# A helical minibinder against a DUF952 domain

A tryptophan on a short helix was the most distinctive residue of the site on this target, a DUF952 domain-containing protein from a Saprospirales bacterium. Around it lay valines, glutamates, a proline-bearing loop and a strand carrying a lysine. The binder was a 70-residue minibinder of two helices joined by a loop. All structures and binding effects described here were predicted by computation, and none was measured in a laboratory.

Target sequence: MNIIYHIVAVSSWEEQVELPNYIHASLDQEGFIHTSRAAQIAGVLDRYYSGINDLLKLTIDTDLLDATSTLKEELAESIGEIFPHVYGPINKSAIVSIEKIR

Starting binder: SEEEEELERAEAQLEGFKEANARLEEALRESEGGSSSETVELTRRWLARSMAARERKRAEVERLRAALQQ

Co-folded model of the target and the binder:
């Protein structure tokens, strides 16, 4: 069992609540959805979400991802860390927890 | 046929909604055990919207099935 996380604004989540799969603009822009390991979340919040509220943390069980996506571990060169990237949508059944973090 | 393919897509989408709604129901039970009242209320609203979407898709499936059986 492998757990990864995705940070998303409440408003962005609400725009797609009626869809069976989670999608994010990064799919069109970069080809994948950004996710992180537990130890990486604080850094993500500091780098990209400083001073931004109304954020959700989605907990994703990668064993439950269906065949519409592929998980890859890839180096973020500017940070020097390997991050999980989901190439494709995330079936909402793989989202096992939703937490408002601030 | 195109009609059979449309039905198959709608059936797959309906199953996706059933699974998503099951996860939201579980998330609601878990947040009632330890989350803020704001999180619980938001989760309830999200579930209600997702259930409405599931019902619209179920009705679409029924219409497509009826059309194919005519």
């Amino acid at each position: 069992m492998n757990i990864i996380y995705h940070i998303v604004a409440v408003s962005s989540w609400e725009e797609q609540v009626e869809l069976p799969n989670y999608i994010h603009a990064s799919l069109d822009q970069e080809g994948f959805i950004h996710t992180s390991r537990a130890a990486q979340i604080a850094g993500v919040l500091d780098r990209y979400y400083s001073g931004i509220n109304d954020l959700l943390k989605l907990t994703i069980d990668t064993d439950l991802l269906d065949a519409t996506s592929t998980l890859k571990e890839e180096l973020a060169e500017s940070i020097g860390e390997i991050f999980p990237h989901v190439y494709g949508p995330i079936n909402k059944s793989a989202i096992v927890s939703i937490e408002k973090i601030r | 046929s195109e009609e059979e393919e449309e039905l198959e897509r709608a059936e797959a989408q309906l199953e996706g909604f059933k699974e998503a709604n099951a996860r939201l129901e579980e998330a609601l039970r878990e947040s009632e055990g330890g989350s803020s009242s704001e999180t619980v209320e938001l989760t309830r609203r999200w579930l209600a919207r997702s259930m409405a979407a599931r019902e619209r898709k179920r009705a679409e499936v029924e219409r497509l099935r009826a059309a194919l059986q005519q």

Every substitution was made in the binder. Each mutant was built from and compared with the template, meaning the best design up to that point, which was replaced only when a mutant beat it.

## The target's Glu18 and the face of helix 1

Ala53→Arg weakened predicted binding. In helix 2 of the starting binder, Ala53 rested against target Glu18, whereas the mutant had no reliable bound pose. An arginine beside a glutamate looks attractive, but binder Arg49 and Arg56 already formed salt bridges with that residue, and the position may have lacked room for a long side chain.

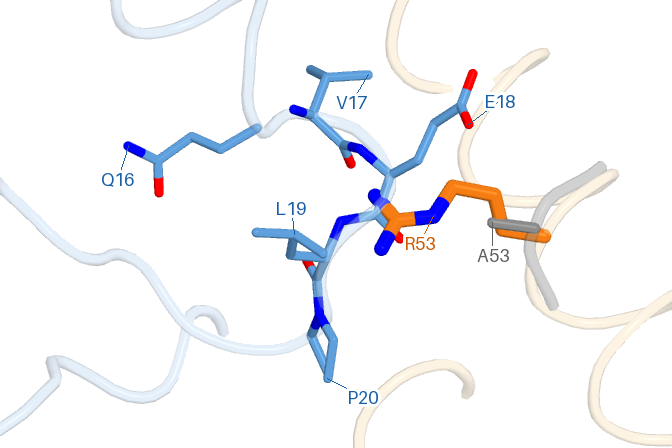
Ala53→Arg laid onto the template's pose near target Val17, Glu18 and Leu19, with the old side chain gray, the new one orange and target residues blue. Here and below, any dashes link polar atoms that lie close in one sampled model; only those that persist from model to model count as bonds in the text.

Predicted binding was also weaker with Gln13→Phe/Ala20→Thr. On helix 1, Gln13 had only grazed target Pro20, while Ala20 sat against target Lys92. The mutant could not be placed with confidence. A branched threonine might have crowded a spot suited to a methyl group, though the phenylalanine could equally have been responsible.

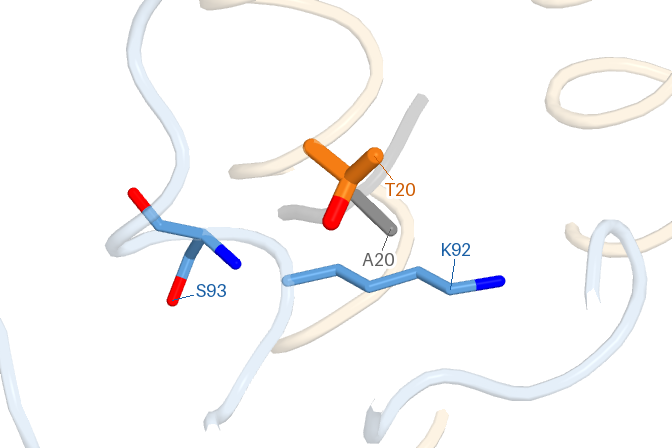
Ala20→Thr beside target Lys92 and Ser93.

Arg56→Met gave weaker predicted binding. Binder Arg56, on helix 2, had formed a salt bridge with target Glu18, and no dependable pose emerged without it. Methionine is long and flexible but uncharged, so the result suggested that the charged tip of the arginine mattered.

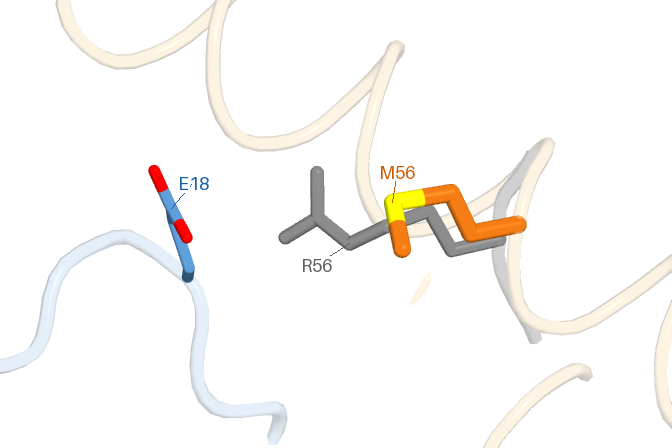
Arg56→Met overlaid on the template's pose, with target Glu18.

With Arg23→Tyr, predicted binding was weaker. Arg23 of helix 1 had lain against target Ser93 and Val96, while the mutant's placement was uncertain. A flexible chain can bend to follow such a surface, which a rigid ring perhaps could not do.

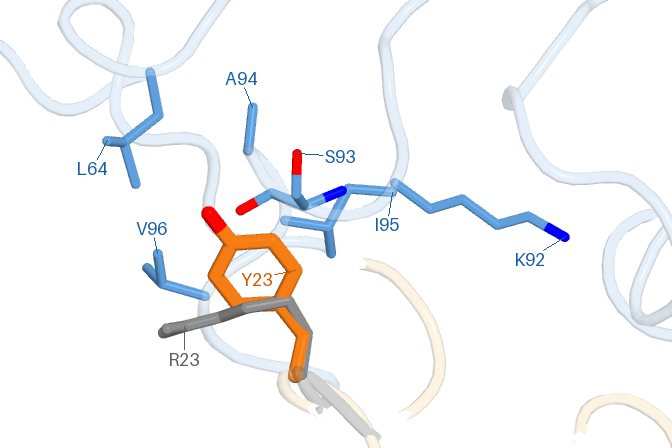
Arg23→Tyr on the template's pose, near target Ser93, Val96 and their neighbors.

## Helix 2 and the patch around the target's Trp13

Trp46→Leu made predicted binding weaker. Binder Trp46, in helix 2, had packed against target Trp13, Glu14, Val17 and Leu56, and had hydrogen-bonded to that glutamate. The leucine version found no convincing pose. Although hydrophobic, leucine lacks the broad, flat face of an aromatic ring and probably covered this patch less well.

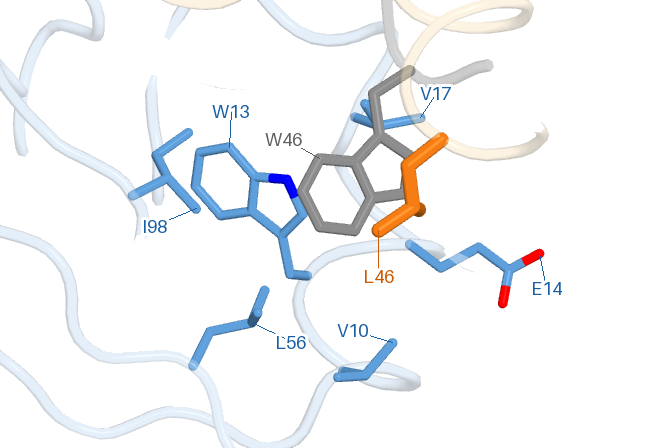
Trp46→Leu among target Trp13, Glu14, Val17 and Leu56.

The pair Glu38→Asn/Leu42→Gln likewise weakened predicted binding. Near the start of helix 2, Glu38 had made a salt bridge with target Lys100, and Leu42 had lightly brushed target Glu14 and Lys100. No trustworthy pose remained. Losing either the negative charge or the nonpolar side chain could have been the cause.

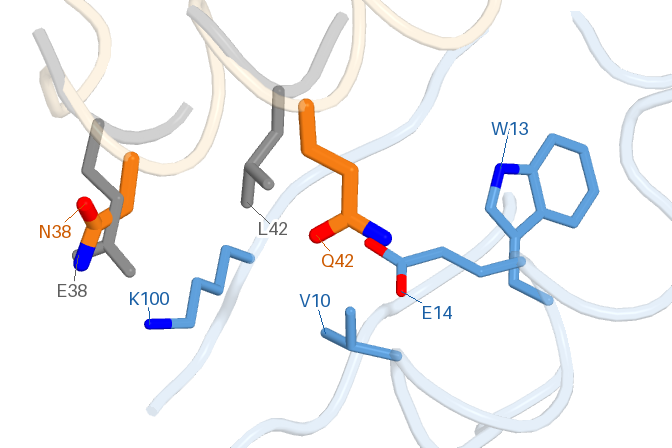
Glu38→Asn/Leu42→Gln superimposed on the template's pose, with target Val10, Trp13, Glu14 and Lys100.

For Arg49→Glu, the prediction was weaker binding. From helix 2, Arg49 had hydrogen-bonded to the backbone of target Glu14, packed against target Val17 and Glu18, and paired with the charge of the latter. The mutant had no well-defined binding mode. Reversing the charge removed a hydrogen-bond donor and presumably invited repulsion from the target's glutamates.

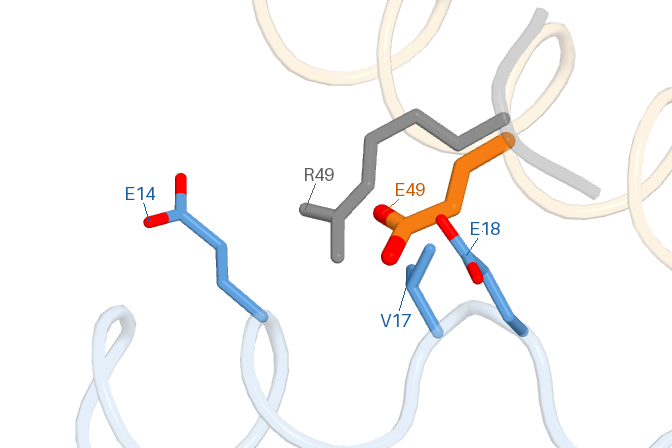
Arg49→Glu placed on the template's pose beside target Glu14, Val17 and Glu18.

Leu24→Val/Trp46→Tyr was predicted to bind more weakly. Leu24 of helix 1 had only just reached target Ile98, while binder Trp46 had covered the patch around target Trp13. The modelled complex became unreliable. Valine may have been too short, or the tyrosine hydroxyl poorly accommodated, but this mutant could not separate the two.

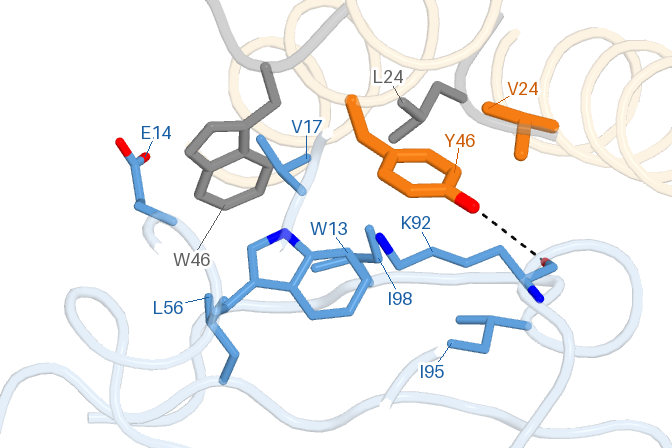
Leu24→Val/Trp46→Tyr with target Trp13, Val17, Leu56, Ile98 and nearby residues.

Combining Arg23→Tyr/Arg49→Val produced weaker predicted binding. The two arginines had engaged separate regions, target Ser93 and Val96 for the first and target Glu14, Val17 and Glu18 for the second, and the mutant had no credible pose. Valine could offer neither a salt bridge nor a side-chain hydrogen bond. Since the tyrosine had already been unfavorable alone, however, the valine's own cost was unknown.

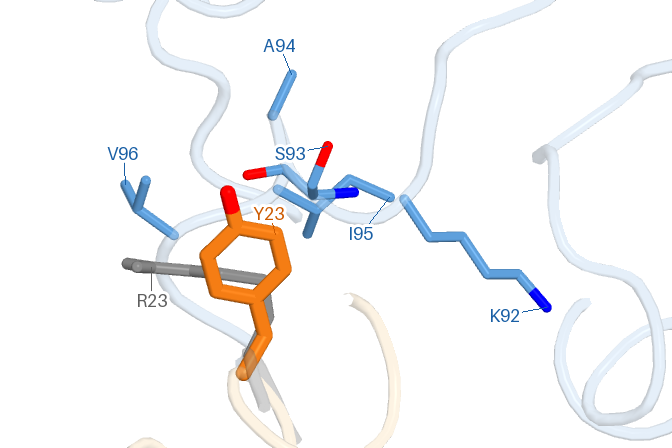
Arg23→Tyr laid over the template's pose along target Lys92 to Val96.

## The rim of the interface

Gln13→Asp/Thr39→Ser made predicted binding much stronger. Binder Asp13 packed against target Pro20, which the glutamine had merely skimmed. On helix 2, Thr39 had made glancing contact with target Lys100, and Ser39 instead brushed target Ile98 and Glu99.

Contacts changed elsewhere too. Binder Arg49 traded its hydrogen bond to the backbone of target Glu14 for packing and a salt bridge with that residue, and binder Ala53 reached target Val17. Binder Trp46 lost its hydrogen bond to target Glu14, and binder Glu19 drew back from target Ser93. The smaller side chains may have let the helices settle differently, but the contacts did not fully explain so large a gain, and neither substitution was tested alone. This mutant became the template.

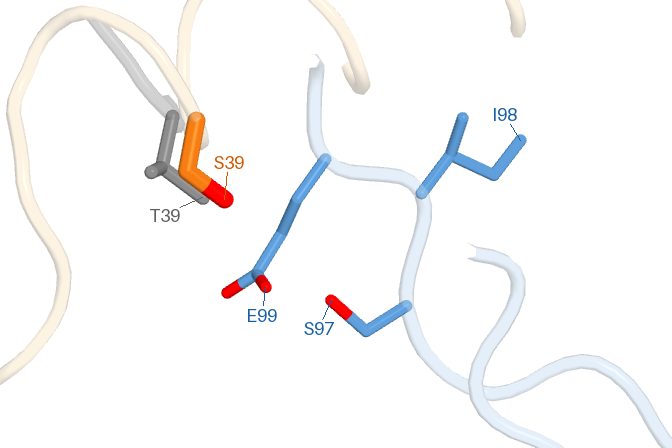
Thr39→Ser near target Ser97, Ile98 and Glu99, with the old binder laid onto the new pose.

Against the new template, Glu19→Asn/Ala20→Ser showed weaker predicted binding. Little changed locally on helix 1: Asn19 grazed target Ser93 as the glutamate had, and Ser20 kept the alanine's packing against target Lys92 and Ser93. Farther away, binder Trp46 lost contact with target Ile98. Asparagine and serine both favor helices less than the residues they replaced, which may have contributed.

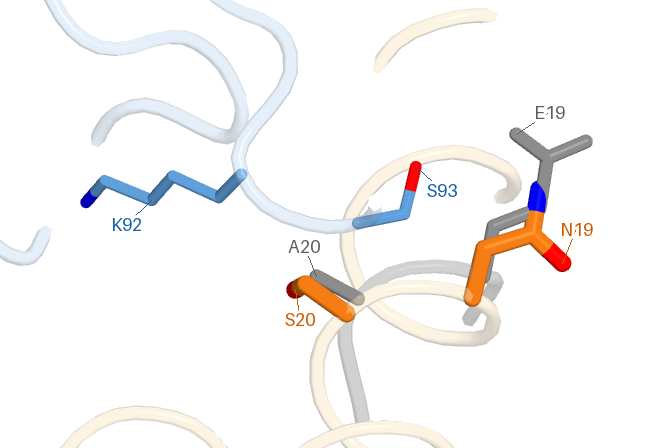
Glu19→Asn/Ala20→Ser next to target Lys92 and Ser93.

Predicted binding was far weaker for Ala20→Glu/Ala53→Lys. Binder Ala20 had fitted against target Lys92 and Ser93, and binder Ala53 against target Val17 and Glu18. The mutant could not be reliably positioned, even though each new charge was opposite to that of a target neighbor. As with the arginine at binder position 53, added bulk plausibly outweighed any attraction, though the share of each substitution was unresolved.

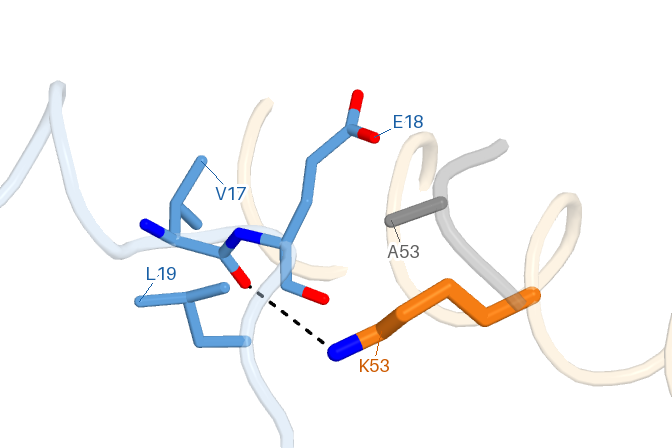
Ala53→Lys beside target Val17, Glu18 and Leu19.

## The inward faces of the two helices

Trp46→Phe strengthened predicted binding. The tryptophan had been touching target Trp13, Glu14, Val17 and Ile98, whereas the phenylalanine packed only against target Trp13 and Val17. Other binder residues gained: Glu38 packed against target Lys100, and Ser39 hydrogen-bonded to that lysine's backbone. Binder Arg49 recovered its hydrogen bond to the backbone of target Glu14, while losing its packing there.

A compact ring may have let helix 2 seat better while keeping the flat face that leucine lacked. Tyrosine had been tried only with a second substitution and, like leucine, on the earlier template, so those comparisons were loose. Phe46 was carried forward.

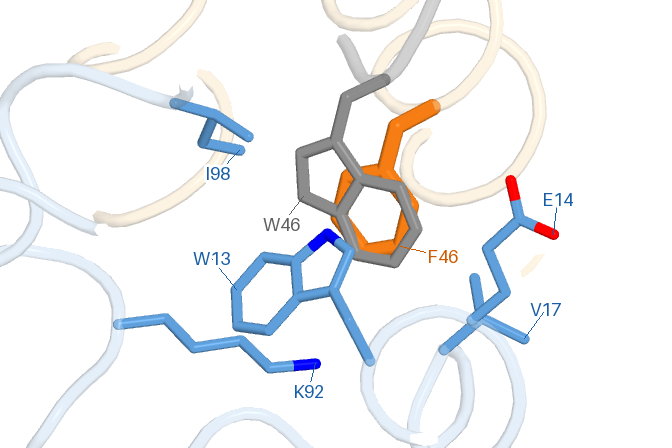
Trp46→Phe with target Trp13, Glu14, Val17, Lys92 and Ile98.

Leu24→Ile/Arg56→Lys left predicted binding much weaker. In the template, binder Leu24 packed against target Ile98 and binder Arg56 was paired with target Glu18, but the mutant yielded no secure pose. Both substitutions look conservative. Still, isoleucine branches nearer the backbone than leucine, and lysine lacks arginine's reach and forked hydrogen bonding, so either could have spoiled the fit.

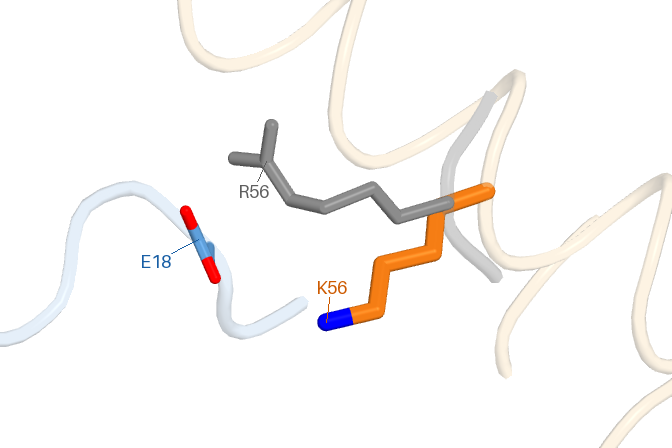
Arg56→Lys and target Glu18.

Ala20→Lys was enough to weaken predicted binding greatly. The alanine had nestled against target Lys92, and with lysine in its place no pose could be trusted. The new side chain was both large and of the same charge as its neighbor. Glutamate, threonine and serine had also appeared here in weaker mutants, each with a second substitution, which was consistent with a preference for a small nonpolar residue.

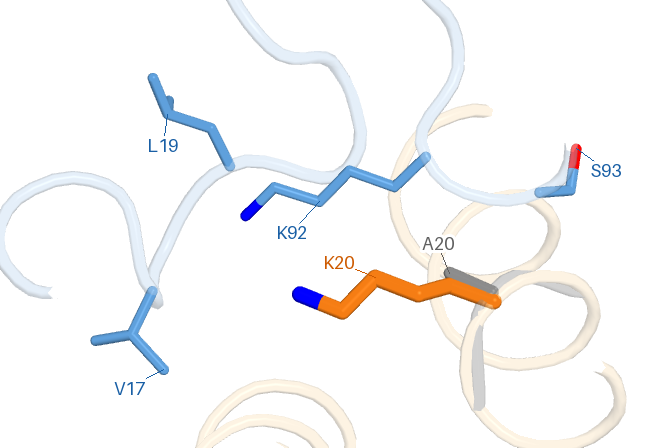
Ala20→Lys set on the template's pose among target Val17, Leu19, Lys92 and Ser93.

Much weaker predicted binding followed Arg23→Phe/Arg56→Val. Binder Arg23 had been hydrogen-bonding to the backbone of target Ser93 and packing against target Ser93 and Val96, while binder Arg56 held its salt bridge to target Glu18. The complex could no longer be modelled with confidence. The pair echoed two changes that had been unfavorable singly, a ring at binder position 23 and a neutral residue at 56, so both may have contributed.

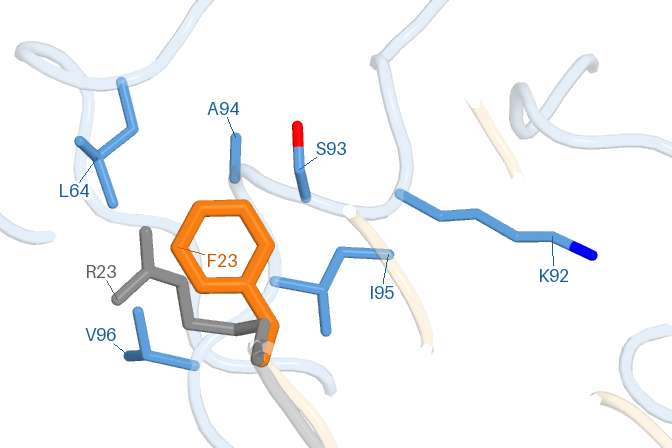
Arg23→Phe overlaid on the template's pose near target Leu64, Ser93 and Val96.

## Helix 1 and the connecting loop

Predicted binding grew stronger with Arg23→Lys/Ser35→Leu. Binder Lys23 still packed against target Ser93, but without the arginine's backbone hydrogen bond or its contact with target Val96. In the loop, Ser35 had made no lasting contact, whereas Leu35 lay against target Glu99. Binder Phe46 also gained packing on target Glu14, while binder Arg49 lost its salt bridge to that residue.

The leucine may have extended the interface, with lysine preserving the flexibility and charge that the rings lacked. Neither could be credited alone, and both entered the template.

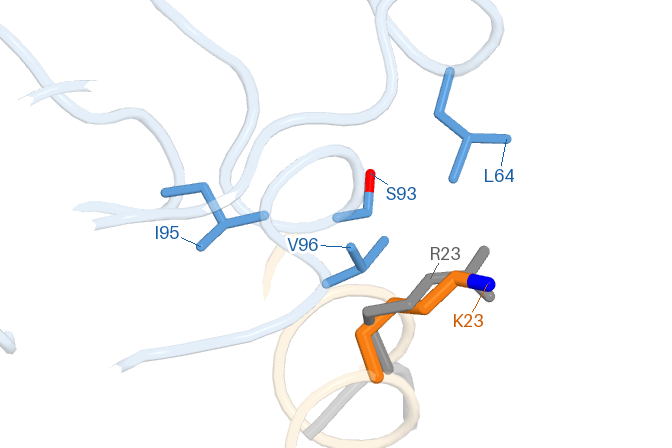
Arg23→Lys with target Leu64, Ser93, Ile95 and Val96.

Lys18→Glu/Glu19→Gln resulted in weaker predicted binding. On helix 1, position 18 had no persistent target contact before or after, and position 19 only skimmed target Ser93 in both designs. Binder Leu42 left target Val10 and Leu56 for target Lys100, and binder Phe46 picked up target Leu56 and Ile98. These distant shifts gave no clear explanation for the decline, and the template was kept.

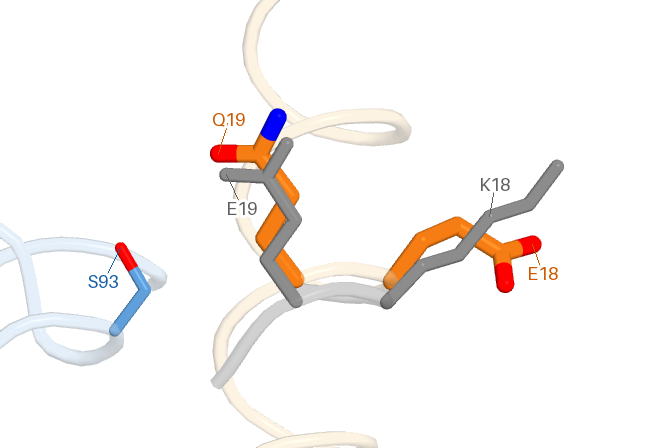
Lys18→Glu/Glu19→Gln with target Ser93.

## What the target wants from a binder

The best design overall carried Gln13→Asp/Arg23→Lys/Ser35→Leu/Thr39→Ser/Trp46→Phe. Its modelled interface was confident, and its predicted binding was much stronger than that of the starting binder.

Final binder: SEEEEELERAEADLEGFKEANAKLEEALRESEGGLSSESVELTRRFLARSMAARERKRAEVERLRAALQQ

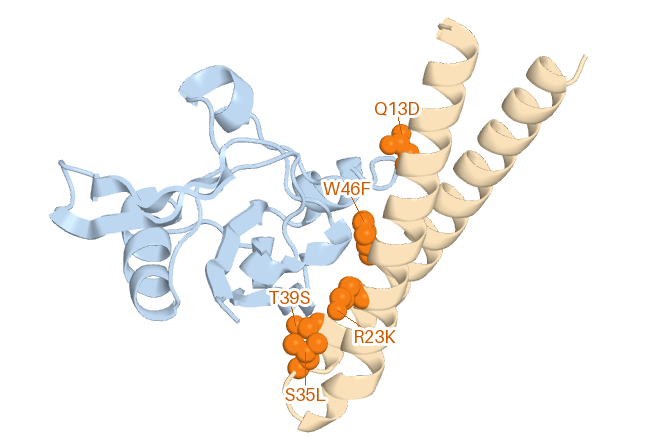
The whole final complex, with the target pale blue, the binder pale orange and side chains that differ from the start shown as orange spheres.

At the center, the predictions favored phenylalanine at binder position 46, against target Trp13, Glu14 and Val17. Flanking it were binder Leu42 on target Val10 and Leu56, and binder Leu24 on target Ile98. Along the target's acidic edge they favored arginines, with binder Arg49 bonded to the backbone of target Glu14 and binder Arg56 paired with target Glu18. Alanine was preferred at binder position 20, against target Lys92, and at 53, against target Val17 and Glu18.

At the rim, the favored design set binder Asp13 against target Pro20, a flexible Lys23 against target Ser93 and Leu35 against target Glu99, while binder Glu38 and Ser39 engaged the charge and backbone of target Lys100. These positions were changed only in pairs, so their individual worth remained uncertain. Binder Phe17, lying across target Glu18, Leu19 and Pro20, was never varied.

The predictions argued against long, charged side chains at binder positions 20 and 53, even with an opposite charge nearby. They also disfavored a ring at 23, leucine at 46, a negative charge at 49 and loss of the arginine at 56.